Student: Which surface of the target, an iron-sulfur cluster carrier protein, does this antibody Fv cover?

The target sequence is: MVNKGQIEEVLSKIVDPEIGLPITEMKLVDKIDINEKGEVSIEFHLTAPFCPPIFALHIAEEIKKNVSGIEGVKDVKVTLKGHYMAEAINKMVNKKK

The starting antibody is: VH: QVQLQESGPGLVKPSETLSLTCTVSGFSIRGYSLHWVRQAPGKGLEWLGVILRSGRTYYNTPFTSRLTISVDTSKNQFSLKLSSVTAADTAVYYCARGPNGIIDHWGQGTLVTVSS VL: EIVLTQSPDFQSVTPKEKVTITCRASQSIGIYLHWYQQKPDQSPKLLIKHATTLESGIPSRFSGSGSGTDFTLTINSLEAEDAATYYCQQSYTYPWTFGQGTKLEIK

Here is the predicted structure of the unmutated complex.
């Protein structure tokens, strides 16, 4: 079963493209939830609510991609909070294929 | 007082590299995204690219193979190099700064003419 | 690439009149549209950021409106020093792009 430490290790490798620091060091990750089915939910915010949505989408997609690659993870939901485009970004990044 | 000033040769020969430096005062370049924009005589503004605080760069599509933007934090300067220039690269070149996709301060501009 | 199309390309205007300039984006860009003024032989100057927010030091006769694809710059009671070329710019996605410009001349 995947644990919070495995997820935090992966998140620590994701870098804010504008600032150049890991998103975990910037304290952007607000919530990590894991259930017994291997379904993971991650909430995060950005330092600027108006930052260009391409940066916001990049971070959201990197979270989804990298956490989905962890053995035992079945599904990942990524939730951006506090950004002007949050609803649209969340819909795009969580779209099932 | 925030100021940006372009410097470099005003005349460049075809096929050579256009090289400009932006010297800034009143702020540290470490704190901002730094842009280059150009304007051909009598034409509109053309965004060339940006270097972010992280050192990451984004270039406008026509320039991805020819353009390099770089930073020298010790001199509070950033620069542009555009290789393999032609007469179509004749323009006024502006350096600029801007957080979060906005360009809030512009240099005076410097005319660069590409001519043999 | 997001194309910004301004209207009109050119307008001859009378002082004290209300002037509107439009910018249309080729796709929705939310509020990520900014306006610049470039007076003859000068560098561009930021007027309005994020569609509606007036930059510090800009006269209140300037205002912006719109979201999505259709944006408007309004100059209420035009002044002679407002003779300039106006550009919109988007920061929704790379590359950043400018509109082609709208030139205002005073009659």
């Amino acid at each position: 079963m995947v644990n919070k430490g495995q997820i935090e290790e992966v998140l620590s490798k994701i870098v804010d493209p504008e600032i150049g620091l890991p998103i975990t060091e910037m304290k952007l990750v607000d919530k990590i939830d894991i259930n017994e089915k291997g379904e993971v939910s991650i909430e995060f915010h950005l330092t600027a609510p108006f930052c260009p949505p391409i940066f916001a989408l990049h971070i959201a997609e990197e979270i989804k991609k990298n956490v989905s690659g962890i053995e035992g993870v079945k599904d990942v939901k990524v939730t951006l909070k506090g950004h002007y485009m949050a609803e649209a970004i969340n819909k795009m990044v969580n779209k099932k294929k | 007082q925030v100021q940006l000033q372009e410097s470099g040769p005003g005349l460049v020969k075809p096929s050579e590299t256009l090289s400009l430096t932006c010297t800034v005062s009143g702020f540290s370049i470490r704190g901002y995204s730094l842009h280059w924009v150009r304007q051909a005589p009598g034409k509109g503004l053309e965004w060339l690219g940006v270097i972010l605080r992280s050192g990451r760069t984004y270039y406008n599509t026509p320039f991805t193979s020819r353009l390099t933007i770089s930073v020298d934090t010790s001199k509070n300067q950033f620069s542009l190099k555009l290789s393999s220039v032609t007469a179509a690269d004749t323009a006024v070149y502006y350096c600029a700064r801007g957080p979060n996709g906005i360009i809030d301060h512009w240099g005076q501009g410097t005319l660069v003419t590409v001519s043999s | 690439e997001i194309v910004l199309t301004q209207s009109p390309d050119f307008q001859s205007v009378t002082p004290k009149e209300k002037v509107t300039i439009t910018c249309r984006a080729s796709q929705s860009i939310g509020i990520y549209l900014h306006w610049y003024q470039q007076k003859p032989d000068q560098s561009p100057k930021l007027l309005i950021k994020h569609a509606t927010t007036l930059e510090s030091g800009i006269p209140s006769r300037f205002s912006g409106s719109g979201s999505g694809t259709d944006f408007t710059l309004t100059i209420n009671s035009l002044e002679a020093e407002d003779a300039a070329t106006y550009y919109c710019q988007q920061s929704y996605t790379y590359p950043w792009t400018f509109g082609q410009g709208t030139k205002l001349e005073i009659k």

Tutor: It covers loops at Asp16 to Gly20, around Phe50 to Pro52 and at His83 to Met85, along with a helix bearing Pro53, Ile54 and Phe55. Target residues have no prefix, while H: and L: mark the antibody's heavy and light chains, each numbered sequentially. All structures and binding effects here are computed, and would need experiments to confirm them.

Student: L:Tyr92, in CDR-L3, rests against Pro53. What does L:Tyr92 to Phe do?

Tutor: It is expected to help, and this variant becomes the parent sequence, the one we edit and compare against. The ring still meets Pro53, so the hydroxyl seems unnecessary beside that nonpolar residue.

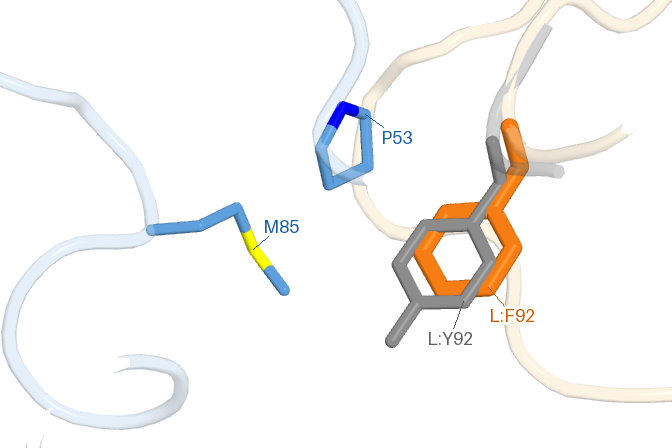
L:Tyr92 to Phe beside Pro53 and Met85, with the old side chain gray, the new one orange and target residues blue. Throughout, dashed lines are the polar contacts of just the one model drawn; the text goes by what most predictions agree on, which may be fewer bonds.

Student: H:Arg53 touches Ile19 and shares a backbone hydrogen bond with Glu18, while H:Gly101 grazes Pro52. What about H:Arg53 to Gly with H:Gly101 to His?

Tutor: Predicted binding is greatly reduced, so the pair is dropped. There is no reliable bound structure. Histidine might crowd Pro52, but this variant alone cannot separate the edits.

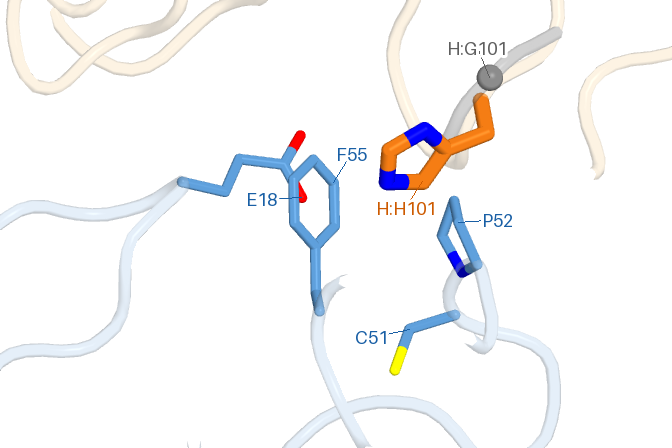
H:Gly101 to His, overlaid on the parent's pose, near Glu18, Cys51, Pro52 and Phe55.

Student: And H:Arg53 to Phe alone, at that contact with Glu18 and Ile19?

Tutor: That is expected to hurt badly, and arginine stays. The model cannot place the antibody with confidence; perhaps a rigid, bulky ring fits this part of CDR-H2 poorly.

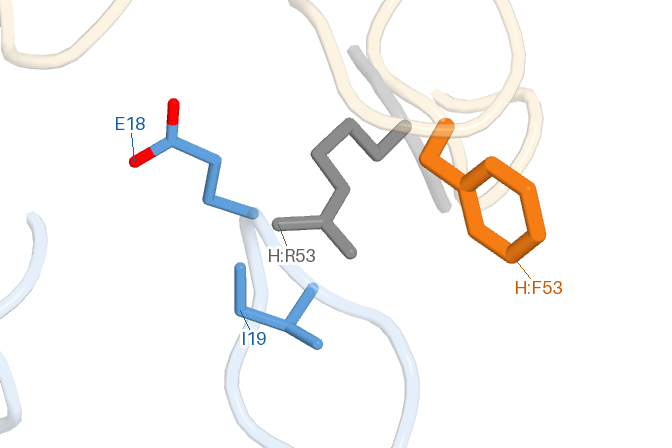
H:Arg53 to Phe, overlaid on the parent's pose, near Glu18 and Ile19.

Student: L:Phe92 lies on Pro53. How does L:Phe92 to Gln fare?

Tutor: The variant is far less likely to bind, by the model, and is set aside. Its contacts are uncertain, but a flexible polar amide is probably a poor substitute for a flat ring against proline.

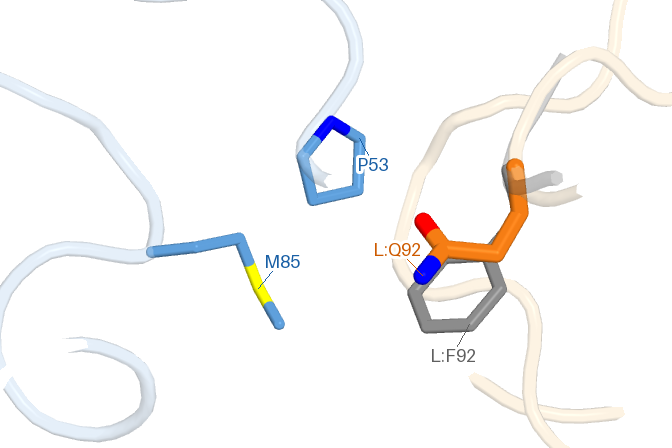
L:Phe92 to Gln, overlaid on the parent's pose, near Pro53 and Met85.

Student: L:Tyr32, in CDR-L1, touches Phe50, Pro53, Tyr84 and Met85, and hydrogen-bonds to the Cys51 backbone. What about L:Tyr32 to Phe?

Tutor: Predicted binding is reduced, so tyrosine remains. No dependable pose emerges, but phenylalanine lacks the hydroxyl for that bond, which may explain the loss.

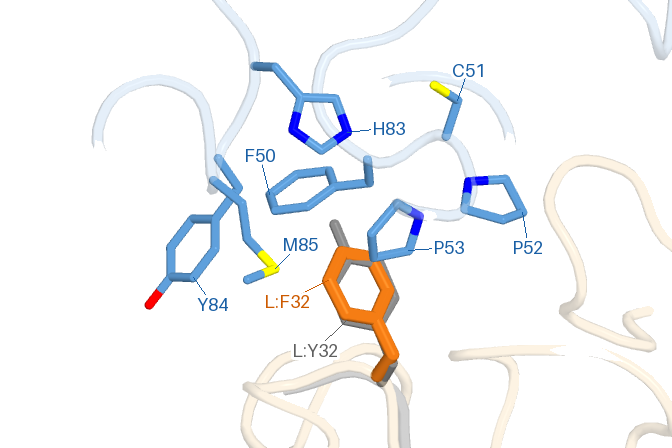
L:Tyr32 to Phe among Phe50 to Pro53 and His83 to Met85.

Student: In the parent sequence, L:Tyr94 contacts Phe55. What happens with L:Tyr94 to Phe?

Tutor: Predicted binding is improved, and the edit is carried forward. The ring meets both Ile54 and Phe55, while H:Asn100 in CDR-H3 gains contact with Cys51 and Pro52. This greasy stretch of helix likely prefers a wholly nonpolar partner.

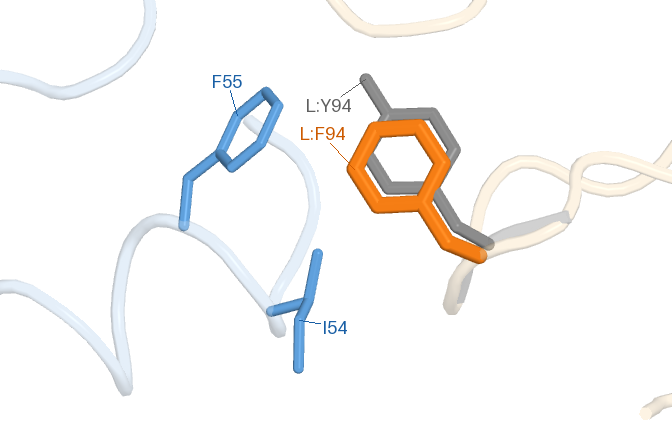
L:Tyr94 to Phe beside Ile54 and Phe55.

Student: H:Leu52 sits against Glu18 and Phe55, and L:Phe92 against Pro53. Suppose we combine H:Leu52 to Tyr and L:Phe92 to Glu?

Tutor: Together they are expected to hurt severely, and neither is kept. Without a trustworthy structure, I can only suggest crowding by tyrosine, an unwelcome charge beside Pro53, or both.

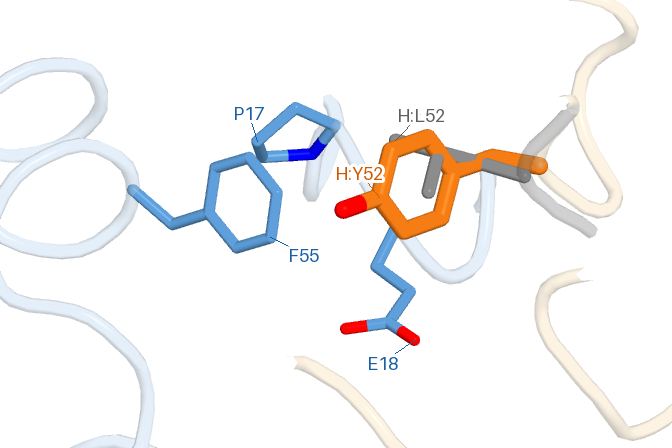
H:Leu52 to Tyr, overlaid on the parent's pose, near Pro17, Glu18 and Phe55.

Student: H:Ser54 hydrogen-bonds to the Pro17 backbone, and its own backbone bonds to that of Glu18. What does H:Ser54 to Glu do?

Tutor: It makes the antibody less likely to bind, by the model, so serine stays. Glutamate touches Pro17 but makes neither bond, and H:Asn100 loses contact with Cys51 and Pro52. The likely problem is that a carboxylate cannot donate a hydrogen bond to a backbone carbonyl.

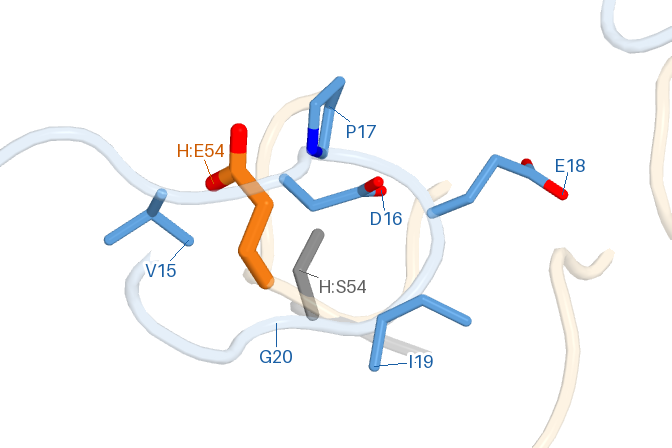
H:Ser54 to Glu beside the loop from Val15 to Gly20.

Student: What about H:Leu52 to Lys, where leucine meets Glu18 and Phe55?

Tutor: Predicted binding is sharply reduced, and the parent sequence stands. Lysine keeps both contacts and adds a salt bridge to Glu18, yet the hydrogen bonds from the H:Asn100 backbone to Glu18 and from L:Tyr32 to Cys51 disappear. The ion pair probably cannot repay those losses and the cost of partly burying a charge.

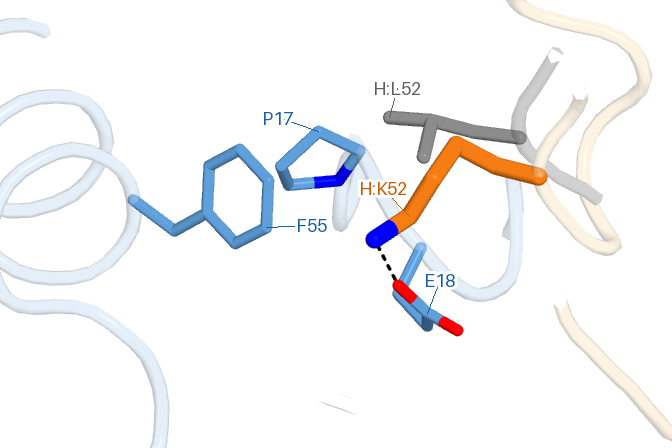
H:Leu52 to Lys beside Pro17, Glu18 and Phe55.

Student: H:Arg53 still has its Ile19 contact and backbone bond to Glu18. What does H:Arg53 to Gly do by itself?

Tutor: It is expected to help, and joins the parent sequence. The Ile19 contact goes, the Glu18 bond survives, and H:Ser54 gains a bond between its backbone and that of Pro17. Glycine's flexibility may let the loops settle together. This also points to H:Gly101 to His as the trouble in the earlier pair.

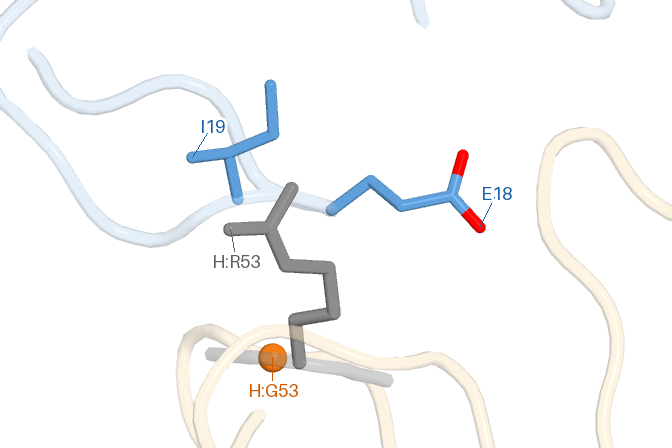
H:Arg53 to Gly beside Glu18 and Ile19.

Student: L:Ile31 leans on Phe50 and Tyr84. How about L:Ile31 to Leu?

Tutor: Predicted binding is essentially unchanged, so isoleucine is retained. Leucine reaches the same rings, suggesting that either branching pattern serves.

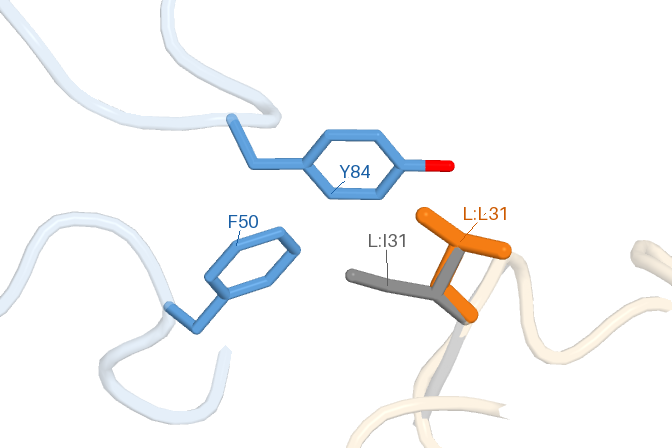
L:Ile31 to Leu beside Phe50 and Tyr84.

Student: L:Gly30 only brushes Tyr84, as L:Thr93 does Ile54. What comes of L:Gly30 to Gln with L:Thr93 to Asp?

Tutor: This variant is more likely to bind, by the model, and both edits are kept. Glutamine lies against Tyr84 and Met85, while aspartate hardly reaches Ile54. The added packing is a plausible cause, though neither edit is assessed alone.

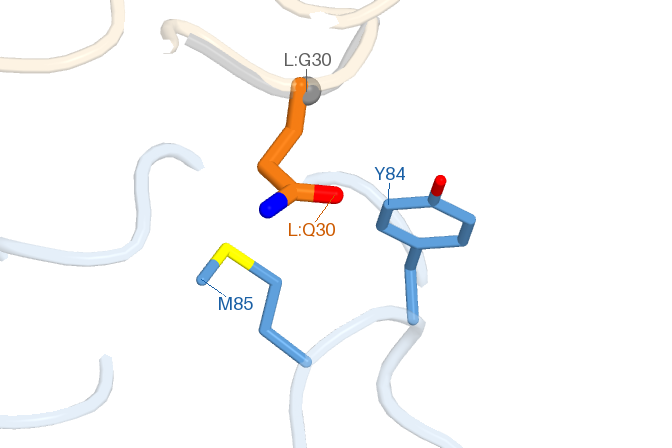
L:Gly30 to Gln beside Tyr84 and Met85.

Student: H:Ser54 now touches and hydrogen-bonds to Pro17, and L:Phe92 meets Pro53 and Met85. What about H:Ser54 to Thr with L:Phe92 to Leu?

Tutor: The pair is expected to hurt greatly and is discarded. Threonine keeps the side-chain bond to Pro17 but loses the one between backbones, and leucine holds Pro53 without Met85. H:Asn100 and L:Tyr32 also lose Pro52, and the L:Tyr32 bond to Cys51 breaks. Either edit could be shifting the fit.

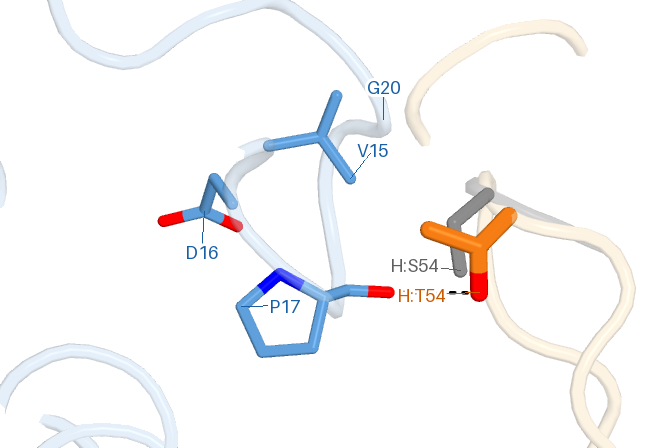
H:Ser54 to Thr beside Val15, Asp16, Pro17 and Gly20.

Student: L:Trp96 presses on Pro52. What follows from L:Trp96 to Tyr?

Tutor: The antibody is much less likely to bind, by the model, so tryptophan stays. Tyrosine only skims Pro52 and Phe55, and L:Tyr32 loses its bond to Cys51. The smaller ring probably leaves this space underfilled.

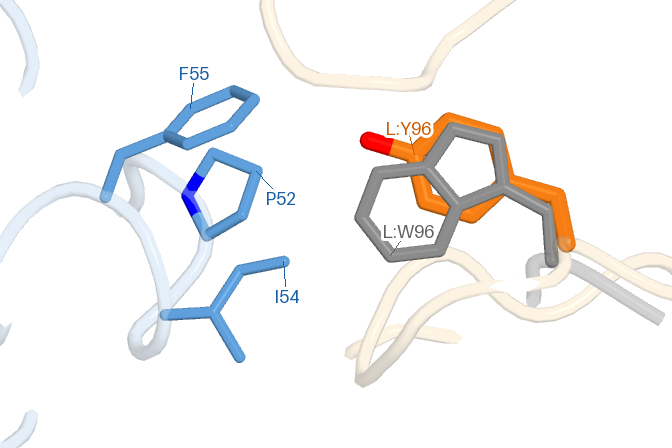
L:Trp96 to Tyr beside Pro52, Ile54 and Phe55.

Student: L:Gln30 contacts Tyr84 and Met85. What does L:Gln30 to Val change?

Tutor: Predicted binding is about the same, and glutamine remains. Valine covers both residues, although L:Tyr32 loses touch with Tyr84. The amide therefore seems dispensable.

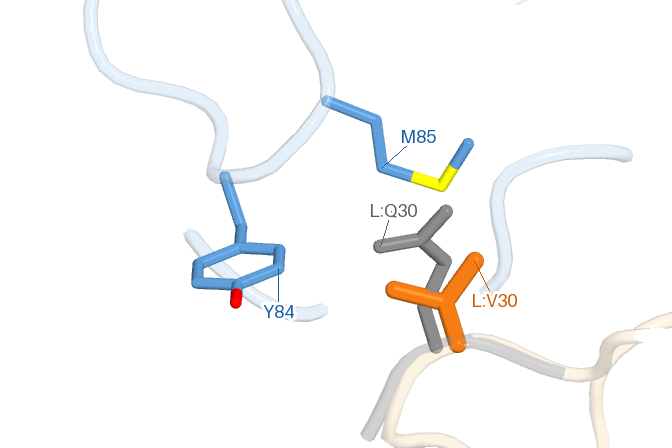
L:Gln30 to Val beside Tyr84 and Met85.

Student: Which variant ranks highest overall?

Tutor: The one carrying H:Gly53, L:Gln30, L:Phe92, L:Asp93 and L:Phe94. Its predicted binding is greatly improved over the start, and its interface is modelled with confidence.

Its sequence is: VH: QVQLQESGPGLVKPSETLSLTCTVSGFSIRGYSLHWVRQAPGKGLEWLGVILGSGRTYYNTPFTSRLTISVDTSKNQFSLKLSSVTAADTAVYYCARGPNGIIDHWGQGTLVTVSS VL: EIVLTQSPDFQSVTPKEKVTITCRASQSIQIYLHWYQQKPDQSPKLLIKHATTLESGIPSRFSGSGSGTDFTLTINSLEAEDAATYYCQQSFDFPWTFGQGTKLEIK

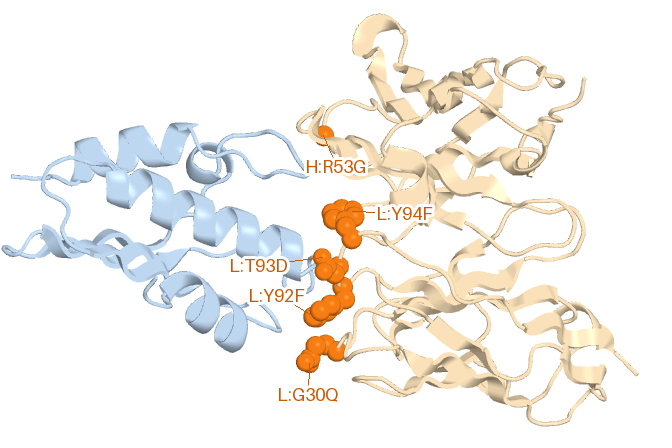
The whole final complex, with the target pale blue, the antibody pale orange and side chains that differ from the start as orange spheres.

Student: So what does this target want from a binder?

Tutor: The predictions favor aromatic rings over the hydrophobic stretch from Phe50 to Phe55: L:Phe92 on Pro53 and nearby Met85, L:Phe94 on Ile54 and Phe55, and the large L:Trp96 on Pro52. A ring hydroxyl is favored at L:Tyr32, where the Cys51 backbone offers it a partner. Beside Tyr84 there is latitude, with Gln or Val at L:30 and Ile or Leu at L:31.

At Pro17 and Glu18, they favor hydrogen bonds from small residues, H:Gly53 and H:Ser54, beside the nonpolar H:Leu52. H:Ser33 and H:Asn100 also bond to Glu18, though no variant edits them.

They argue against Lys at H:52, Phe at H:53, Glu at H:54, Gln at L:92, a smaller ring at L:96 and probably His at H:101. On this surface, a new salt bridge is not expected to make up for disturbing the hydrogen bonds already in place.